# A nanobody against a bacterial polymer-forming cytoskeletal protein

Target, a bacterial polymer-forming cytoskeletal protein: MSRIDSSSPRTAMITDQVEIKGTLAFDGSLEFNGIFEGEIISQGTLTIGSEAVIKAEIQAAKVIIRGKVQGNIIATESVEVCDKAELFGDVQTAKFIVAEAAVFRGRSDPIDGKSAAPEFAPVFRRLTPAPKSR

Starting nanobody, numbered sequentially along the chain: QVQLAESGGGLVQPGGSLRLSCSASGGGFKKYSFGWYRQAPGKQRELVASIGSSGSDNTNYADSVKGRFTISRDNVEKRVYLEMNNLKPEDTAVYYCNAKIFSFEYWGQGTQVTVSS

All structures and binding outcomes here were predicted by computation, and none was measured.

## CDR3 and CDR1 against the target's strands

The first variant changed the binder's phenylalanine 102 to leucine and tyrosine 106 to aspartate. In CDR3, Phe102 had rested against target Glu37, Val53, Ile54 and Lys55, and Tyr106 against target Lys68. By the model's reckoning, this was a weaker binder than the incumbent, the best design so far. No reliable pose emerged. Losing two aromatic rings probably cost packing, though their effects could not be separated.

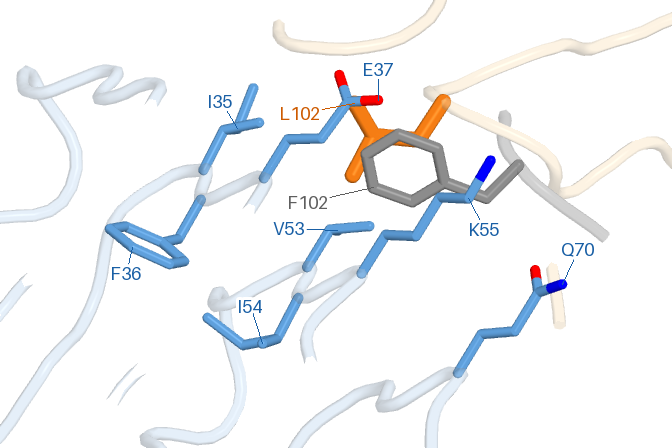
Phenylalanine 102 to leucine near target Glu37, Val53 and Lys55, with the old side chain gray, the new one orange and target residues blue. Here and below, any dashes link polar atoms that lie close in one sampled model; the text counts only contacts that most of the models share.

Next came lysine 31 to arginine with phenylalanine 104 to tyrosine. Lys31, in CDR1, had touched target Ile35 and formed a salt bridge with Glu19. Phe104 had lain against target Val53, Lys68, Val69, Gln70, Glu86 and Phe88. Put simply, the pair was predicted to make the binder stick less tightly. Its placement was uncertain, although arginine kept the charge and tyrosine added only a hydroxyl.

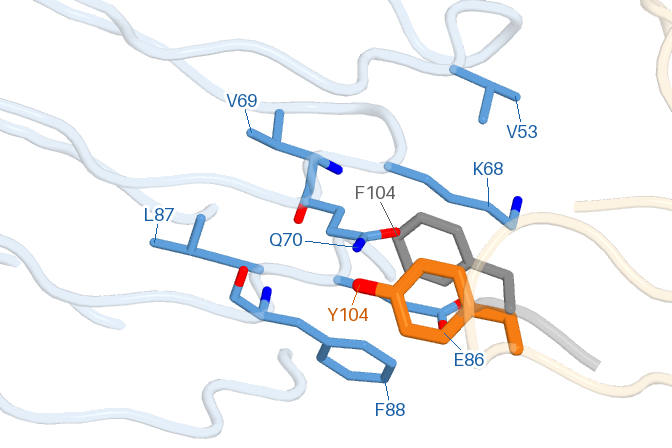
Phenylalanine 104 to tyrosine, overlaid on the earlier pose, near target Val53, Gln70 and Phe88.

Phenylalanine 104 to tyrosine was then paired with lysine 30 to arginine, at a CDR1 position without steady target contact. With both present, the modelled hold loosened, again without a dependable pose. The shared tyrosine was the likelier cause, since burying a hydroxyl is costly unless it finds a hydrogen-bond partner.

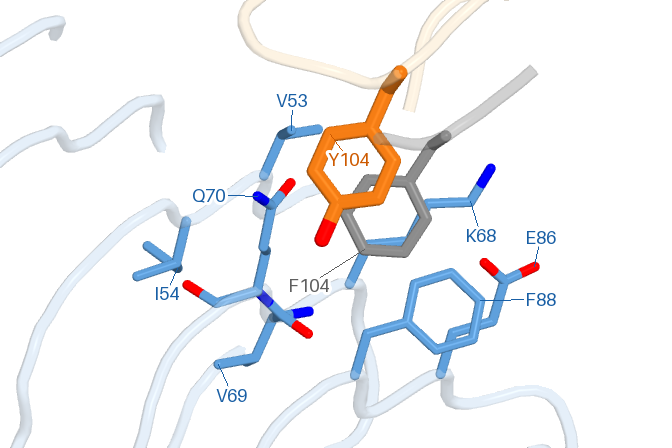
Phenylalanine 104 to tyrosine near target Lys68, Glu86 and Phe88.

Another variant combined isoleucine 101 to phenylalanine with phenylalanine 104 to valine. Ile101 had packed against target Ile35 and Val53, near the patch under Phe104. So mutated, the binder was expected to bind less strongly, and it could not be placed with confidence. Both positions stayed hydrophobic, which suggested that shape mattered too.

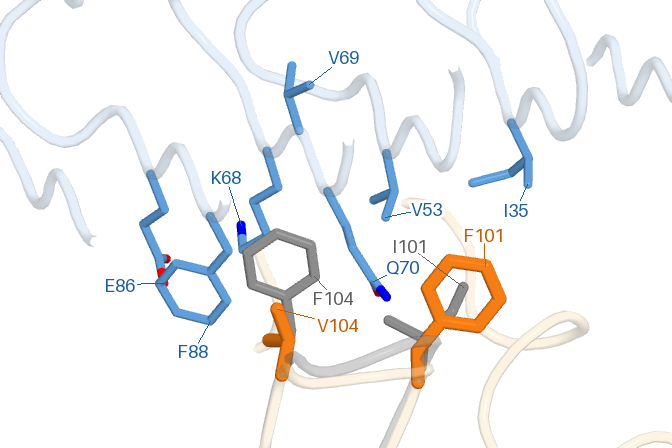
Isoleucine 101 to phenylalanine and phenylalanine 104 to valine, overlaid on the earlier pose, near target Ile35, Val53 and Phe88.

## CDR1 and the patch around target Gln70

The next mutations were glycine 27 to histidine and serine 103 to valine. Gly27, in CDR1, had made a backbone hydrogen bond to target Glu51, while Ser103 had made both a backbone and a side-chain hydrogen bond to target Gln70. The predicted effect on binding was strongly favorable, and this variant became the incumbent.

His27 packed against target Asp16 and Gln17 and hydrogen-bonded to Asp16, while the binder's Gln1 picked up a backbone hydrogen bond to target Glu51. Val103 kept the backbone bond to target Gln70 and packed against Gln70 and Phe88. Histidine plausibly suited the polar loop, and valine the aromatic neighbor, as its branched shape also favors an extended backbone. Neither mutation was tested alone.

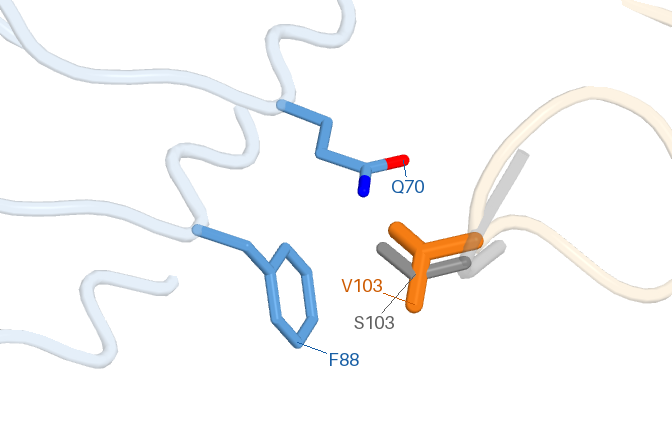
Serine 103 to valine beside target Gln70 and Phe88.

On this background, lysine 31 to tyrosine was combined with phenylalanine 104 to leucine. Lys31 still paired with target Glu19, and Phe104 covered target Val53, Lys68, Val69, Gln70 and Phe88. The model rated this a far weaker binder than the incumbent and found no convincing pose. Tyrosine could not form the salt bridge and leucine lacked the broad ring, so either might have been responsible.

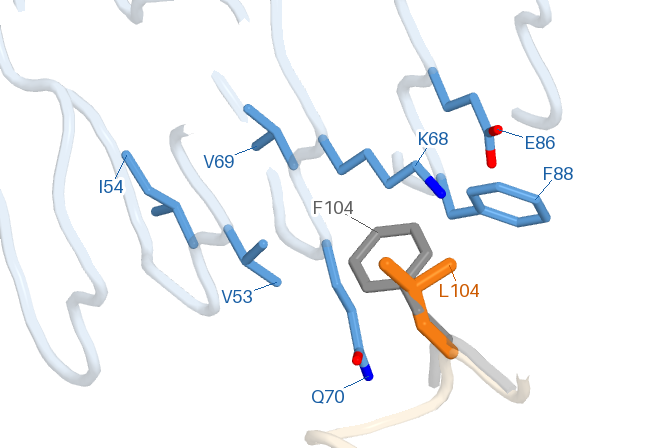
Phenylalanine 104 to leucine, overlaid on the earlier pose, near target Val53, Val69 and Phe88.

Phenylalanine 104 to aspartate altered that same ring contact by itself. In short, the binder was predicted to stick far less tightly, with no settled pose. A short, charged side chain probably could not cover the target's valines and Phe88, even with Lys68 nearby as a possible partner.

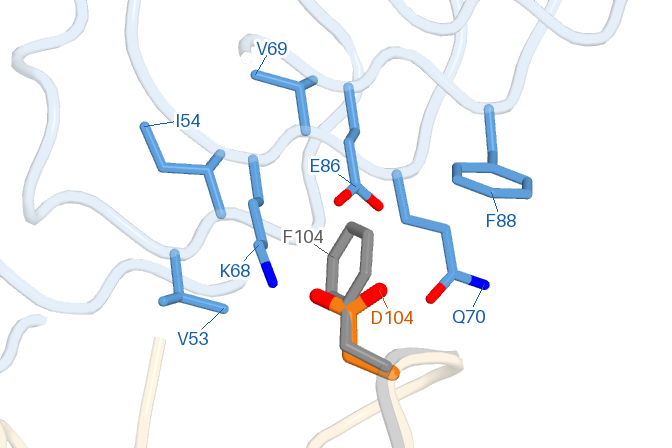
Phenylalanine 104 to aspartate, overlaid on the earlier pose, near target Val53, Lys68 and Phe88.

## CDR3 and CDR2 outside the contact surface

Lysine 100 to glutamate reversed the charge of a CDR3 residue that had no steady target contact. With glutamate present, the computed hold stayed about the same, and the incumbent was kept. Glu100 made no lasting contact either, which probably explained the indifference to charge.

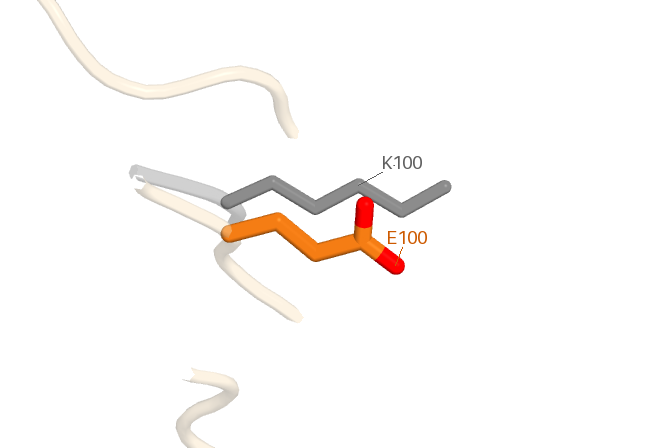
Lysine 100 to glutamate, with no target residue close enough to be drawn.

In the binder's CDR2, serine 53 to aspartate was paired with aspartate 57 to glycine. Neither original residue had consistently touched the target. With these changes, the design was expected to bind more strongly, and it became the incumbent. The new residues also lacked steady contacts, so the interface did not explain the gain. An effect on loop conformation was possible but unproven.

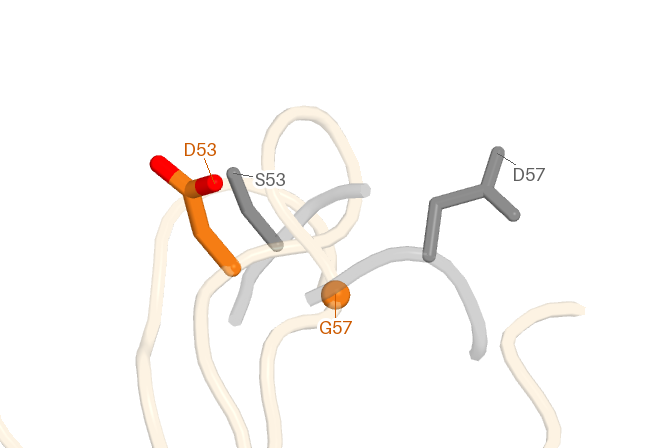
Serine 53 to aspartate and aspartate 57 to glycine, with no target residue close enough to be drawn.

## Around target Ile35 and Lys68

Glycine 28 to tryptophan was tried with phenylalanine 104 to leucine. Gly28, in CDR1, had only grazed target Ile35, whereas Phe104 spanned the patch from target Val53 to Phe88. The computed effect was strongly unfavorable, and the pose was unresolved. Tryptophan might have crowded the loop, but Leu104 had now appeared in two variants with large predicted losses.

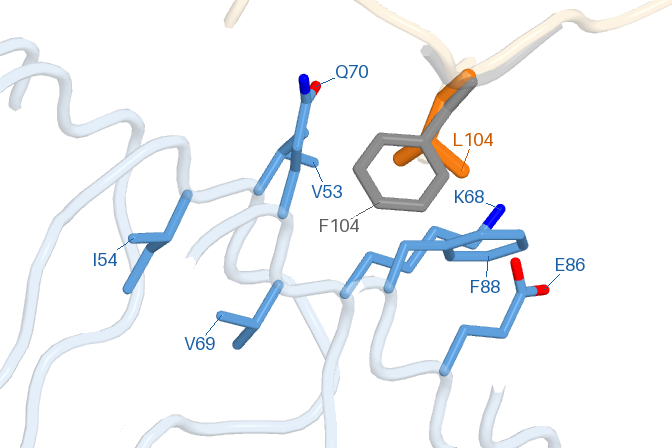
Phenylalanine 104 to leucine, overlaid on the earlier pose, near target Lys68, Gln70 and Phe88.

Tyrosine 106 to glycine removed a side chain that, in the incumbent, hydrogen-bonded to target Lys68. By the model's estimate, the variant bound about as well as the incumbent, which stayed in place. Gly106 made no steady contact, and the binder's Gln1 lost its backbone bond and packing with target Glu51. These interactions apparently brought little net benefit, perhaps because water competes well for exposed polar groups.

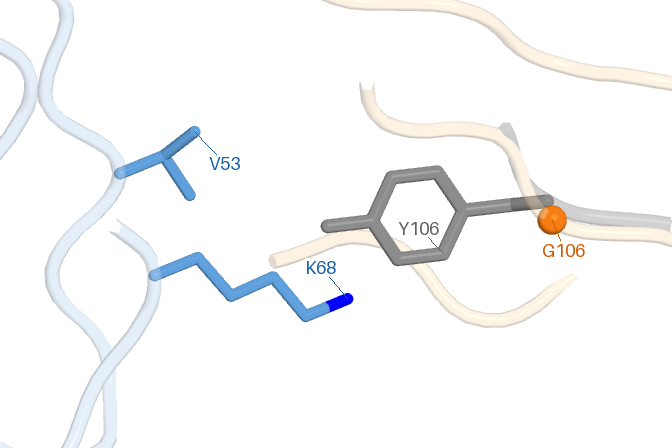
Tyrosine 106 to glycine near target Val53 and Lys68.

Phenylalanine 104 to methionine replaced the ring against target Val53, Lys68, Val69, Gln70 and Phe88 with a flexible hydrophobic chain. This single mutation was predicted to make the binder stick far less tightly, and no trustworthy pose was found. Hydrophobicity alone seemed insufficient, and the patch probably needed a flat, rigid ring.

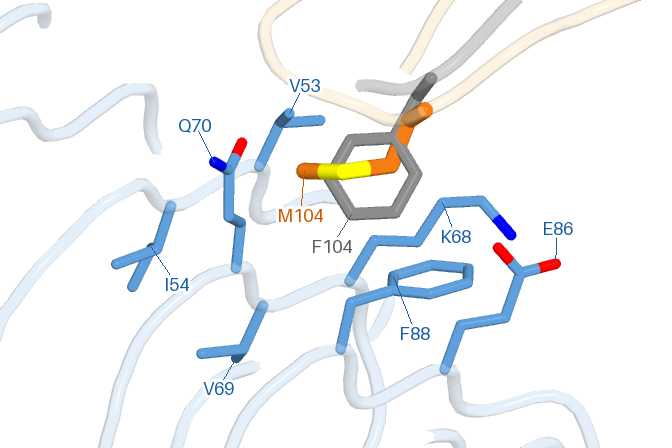
Phenylalanine 104 to methionine near target Val53, Val69 and Phe88.

## The target's Asp16 loop and the surface near Val53

Histidine 27 to tyrosine came with isoleucine 101 to valine. His27 had leaned on target Asp16 and Gln17, and Ile101 on target Ile35 and Val53. With both mutations present, the modelled hold loosened sharply.

Tyr27 kept both packing partners and hydrogen-bonded to the backbone of target Gln17. Val101, one carbon shorter, lost target Ile35 and only brushed Val53, and the binder's Gln1 stopped packing against target Glu51. Poorer hydrophobic contact at 101 was a plausible cause, though tyrosine could not be ruled out.

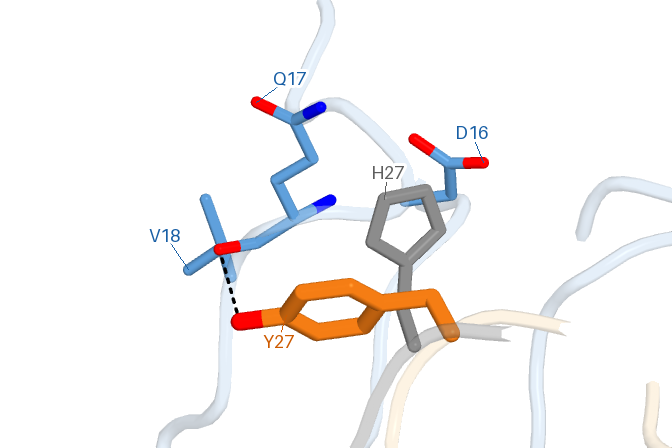
Histidine 27 to tyrosine beside target Asp16, Gln17 and Val18.

Isoleucine 101 to glutamine and phenylalanine 104 to arginine changed two residues that had both packed against target Val53. The resulting design was expected to bind far less strongly, and it had no credible pose. Polar groups were probably costly to bury there, and arginine might also have been repelled by target Lys68.

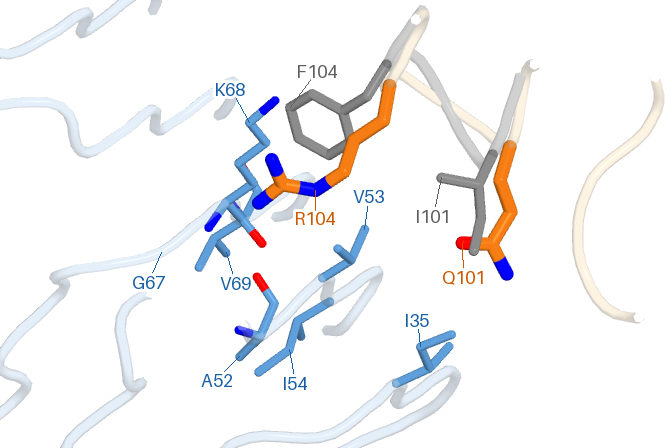
Isoleucine 101 to glutamine and phenylalanine 104 to arginine, overlaid on the earlier pose, near target Ile35, Val53 and Lys68.

Histidine 27 to methionine was combined with valine 103 to leucine. His27 had touched target Asp16 and Gln17, while Val103 had packed against target Gln70 and Phe88 and made a backbone bond to Gln70. The predicted effect on binding was unfavorable. Leu103 preserved those contacts, but Met27 touched only target Gln17, and the binder's Ile101 lost its packing on target Val53. Methionine might have suited the acidic loop less well, or leucine might have shifted CDR3.

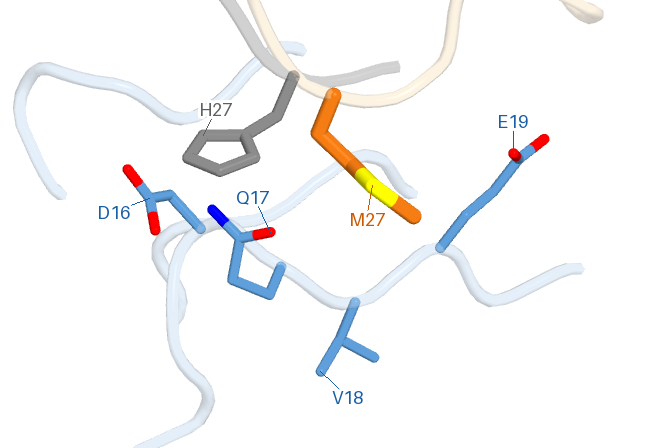
Histidine 27 to methionine beside target Asp16, Gln17 and Glu19.

Tyrosine 106 to phenylalanine removed the hydroxyl that had hydrogen-bonded to target Lys68. The model judged this a stronger binder than the incumbent, which it replaced. Phe106 packed against target Lys68, while the binder's Gln1 lost a hydrogen bond to that lysine. Since glycine had roughly matched tyrosine, the ring's packing on the lysine's hydrocarbon chain perhaps paid off only without a hydroxyl to accommodate.

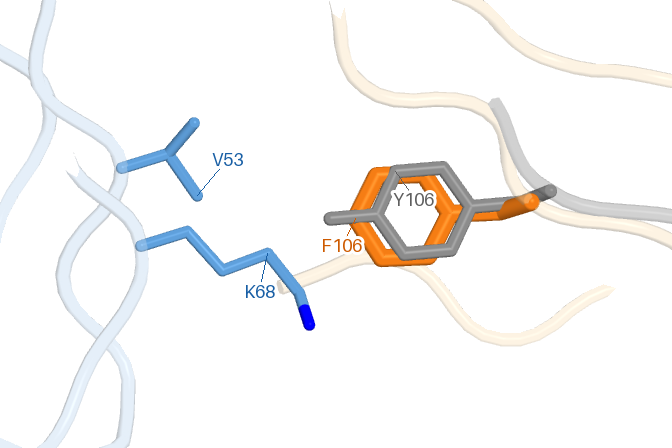
Tyrosine 106 to phenylalanine near target Val53 and Lys68.

## The whole interface

This last variant was the best overall, carrying His27, Asp53, Gly57, Val103 and Phe106 as its mutations. It was predicted to bind far better than the starting nanobody, with moderate confidence in the interface.

Final sequence: QVQLAESGGGLVQPGGSLRLSCSASGHGFKKYSFGWYRQAPGKQRELVASIGDSGSGNTNYADSVKGRFTISRDNVEKRVYLEMNNLKPEDTAVYYCNAKIFVFEFWGQGTQVTVSS

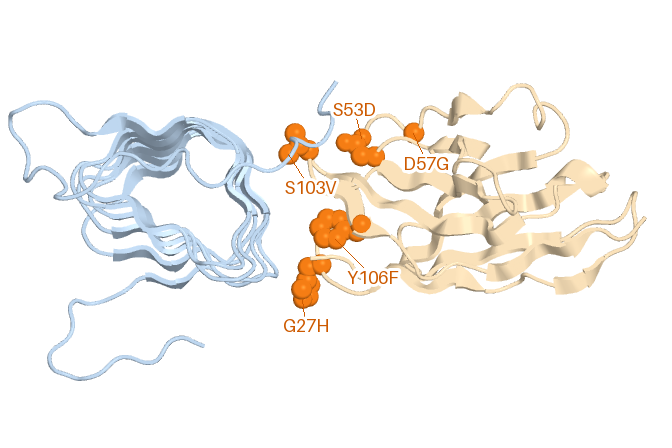
The final complex, with the target pale blue, the binder pale orange and side chains that differ from the start shown as orange spheres.

The predictions favored a hydrophobic CDR3 laid across the target's strands. Binder Phe104, over target Val53, Lys68, Val69, Gln70 and Phe88, had the strongest support, as every variant replacing it lost predicted binding. Beside it, the best design used Ile101 against target Ile35 and Val53, the ring of Phe102 reaching target Glu37 and Lys55, and a compact Val103 with a backbone bond to target Gln70. At binder position 106, a plain phenyl ring was favored against target Lys68.

At the polar edge, the favored design placed His27 against target Asp16 and Gln17, and positively charged Lys31 in salt bridges with target Glu19 and Glu37. Its framework Gln1 contacted target Ser50, Glu51, Val53 and Lys68. The CDR2 pair of Asp53 and Gly57 was favored without a clear structural reason.

The clearest thing to avoid, according to the predictions, was a polar or non-aromatic replacement for Phe104. Resizing Ile101, making it polar, shrinking Phe102 or replacing His27 or Lys31 also looked risky, though that evidence came only from paired mutations.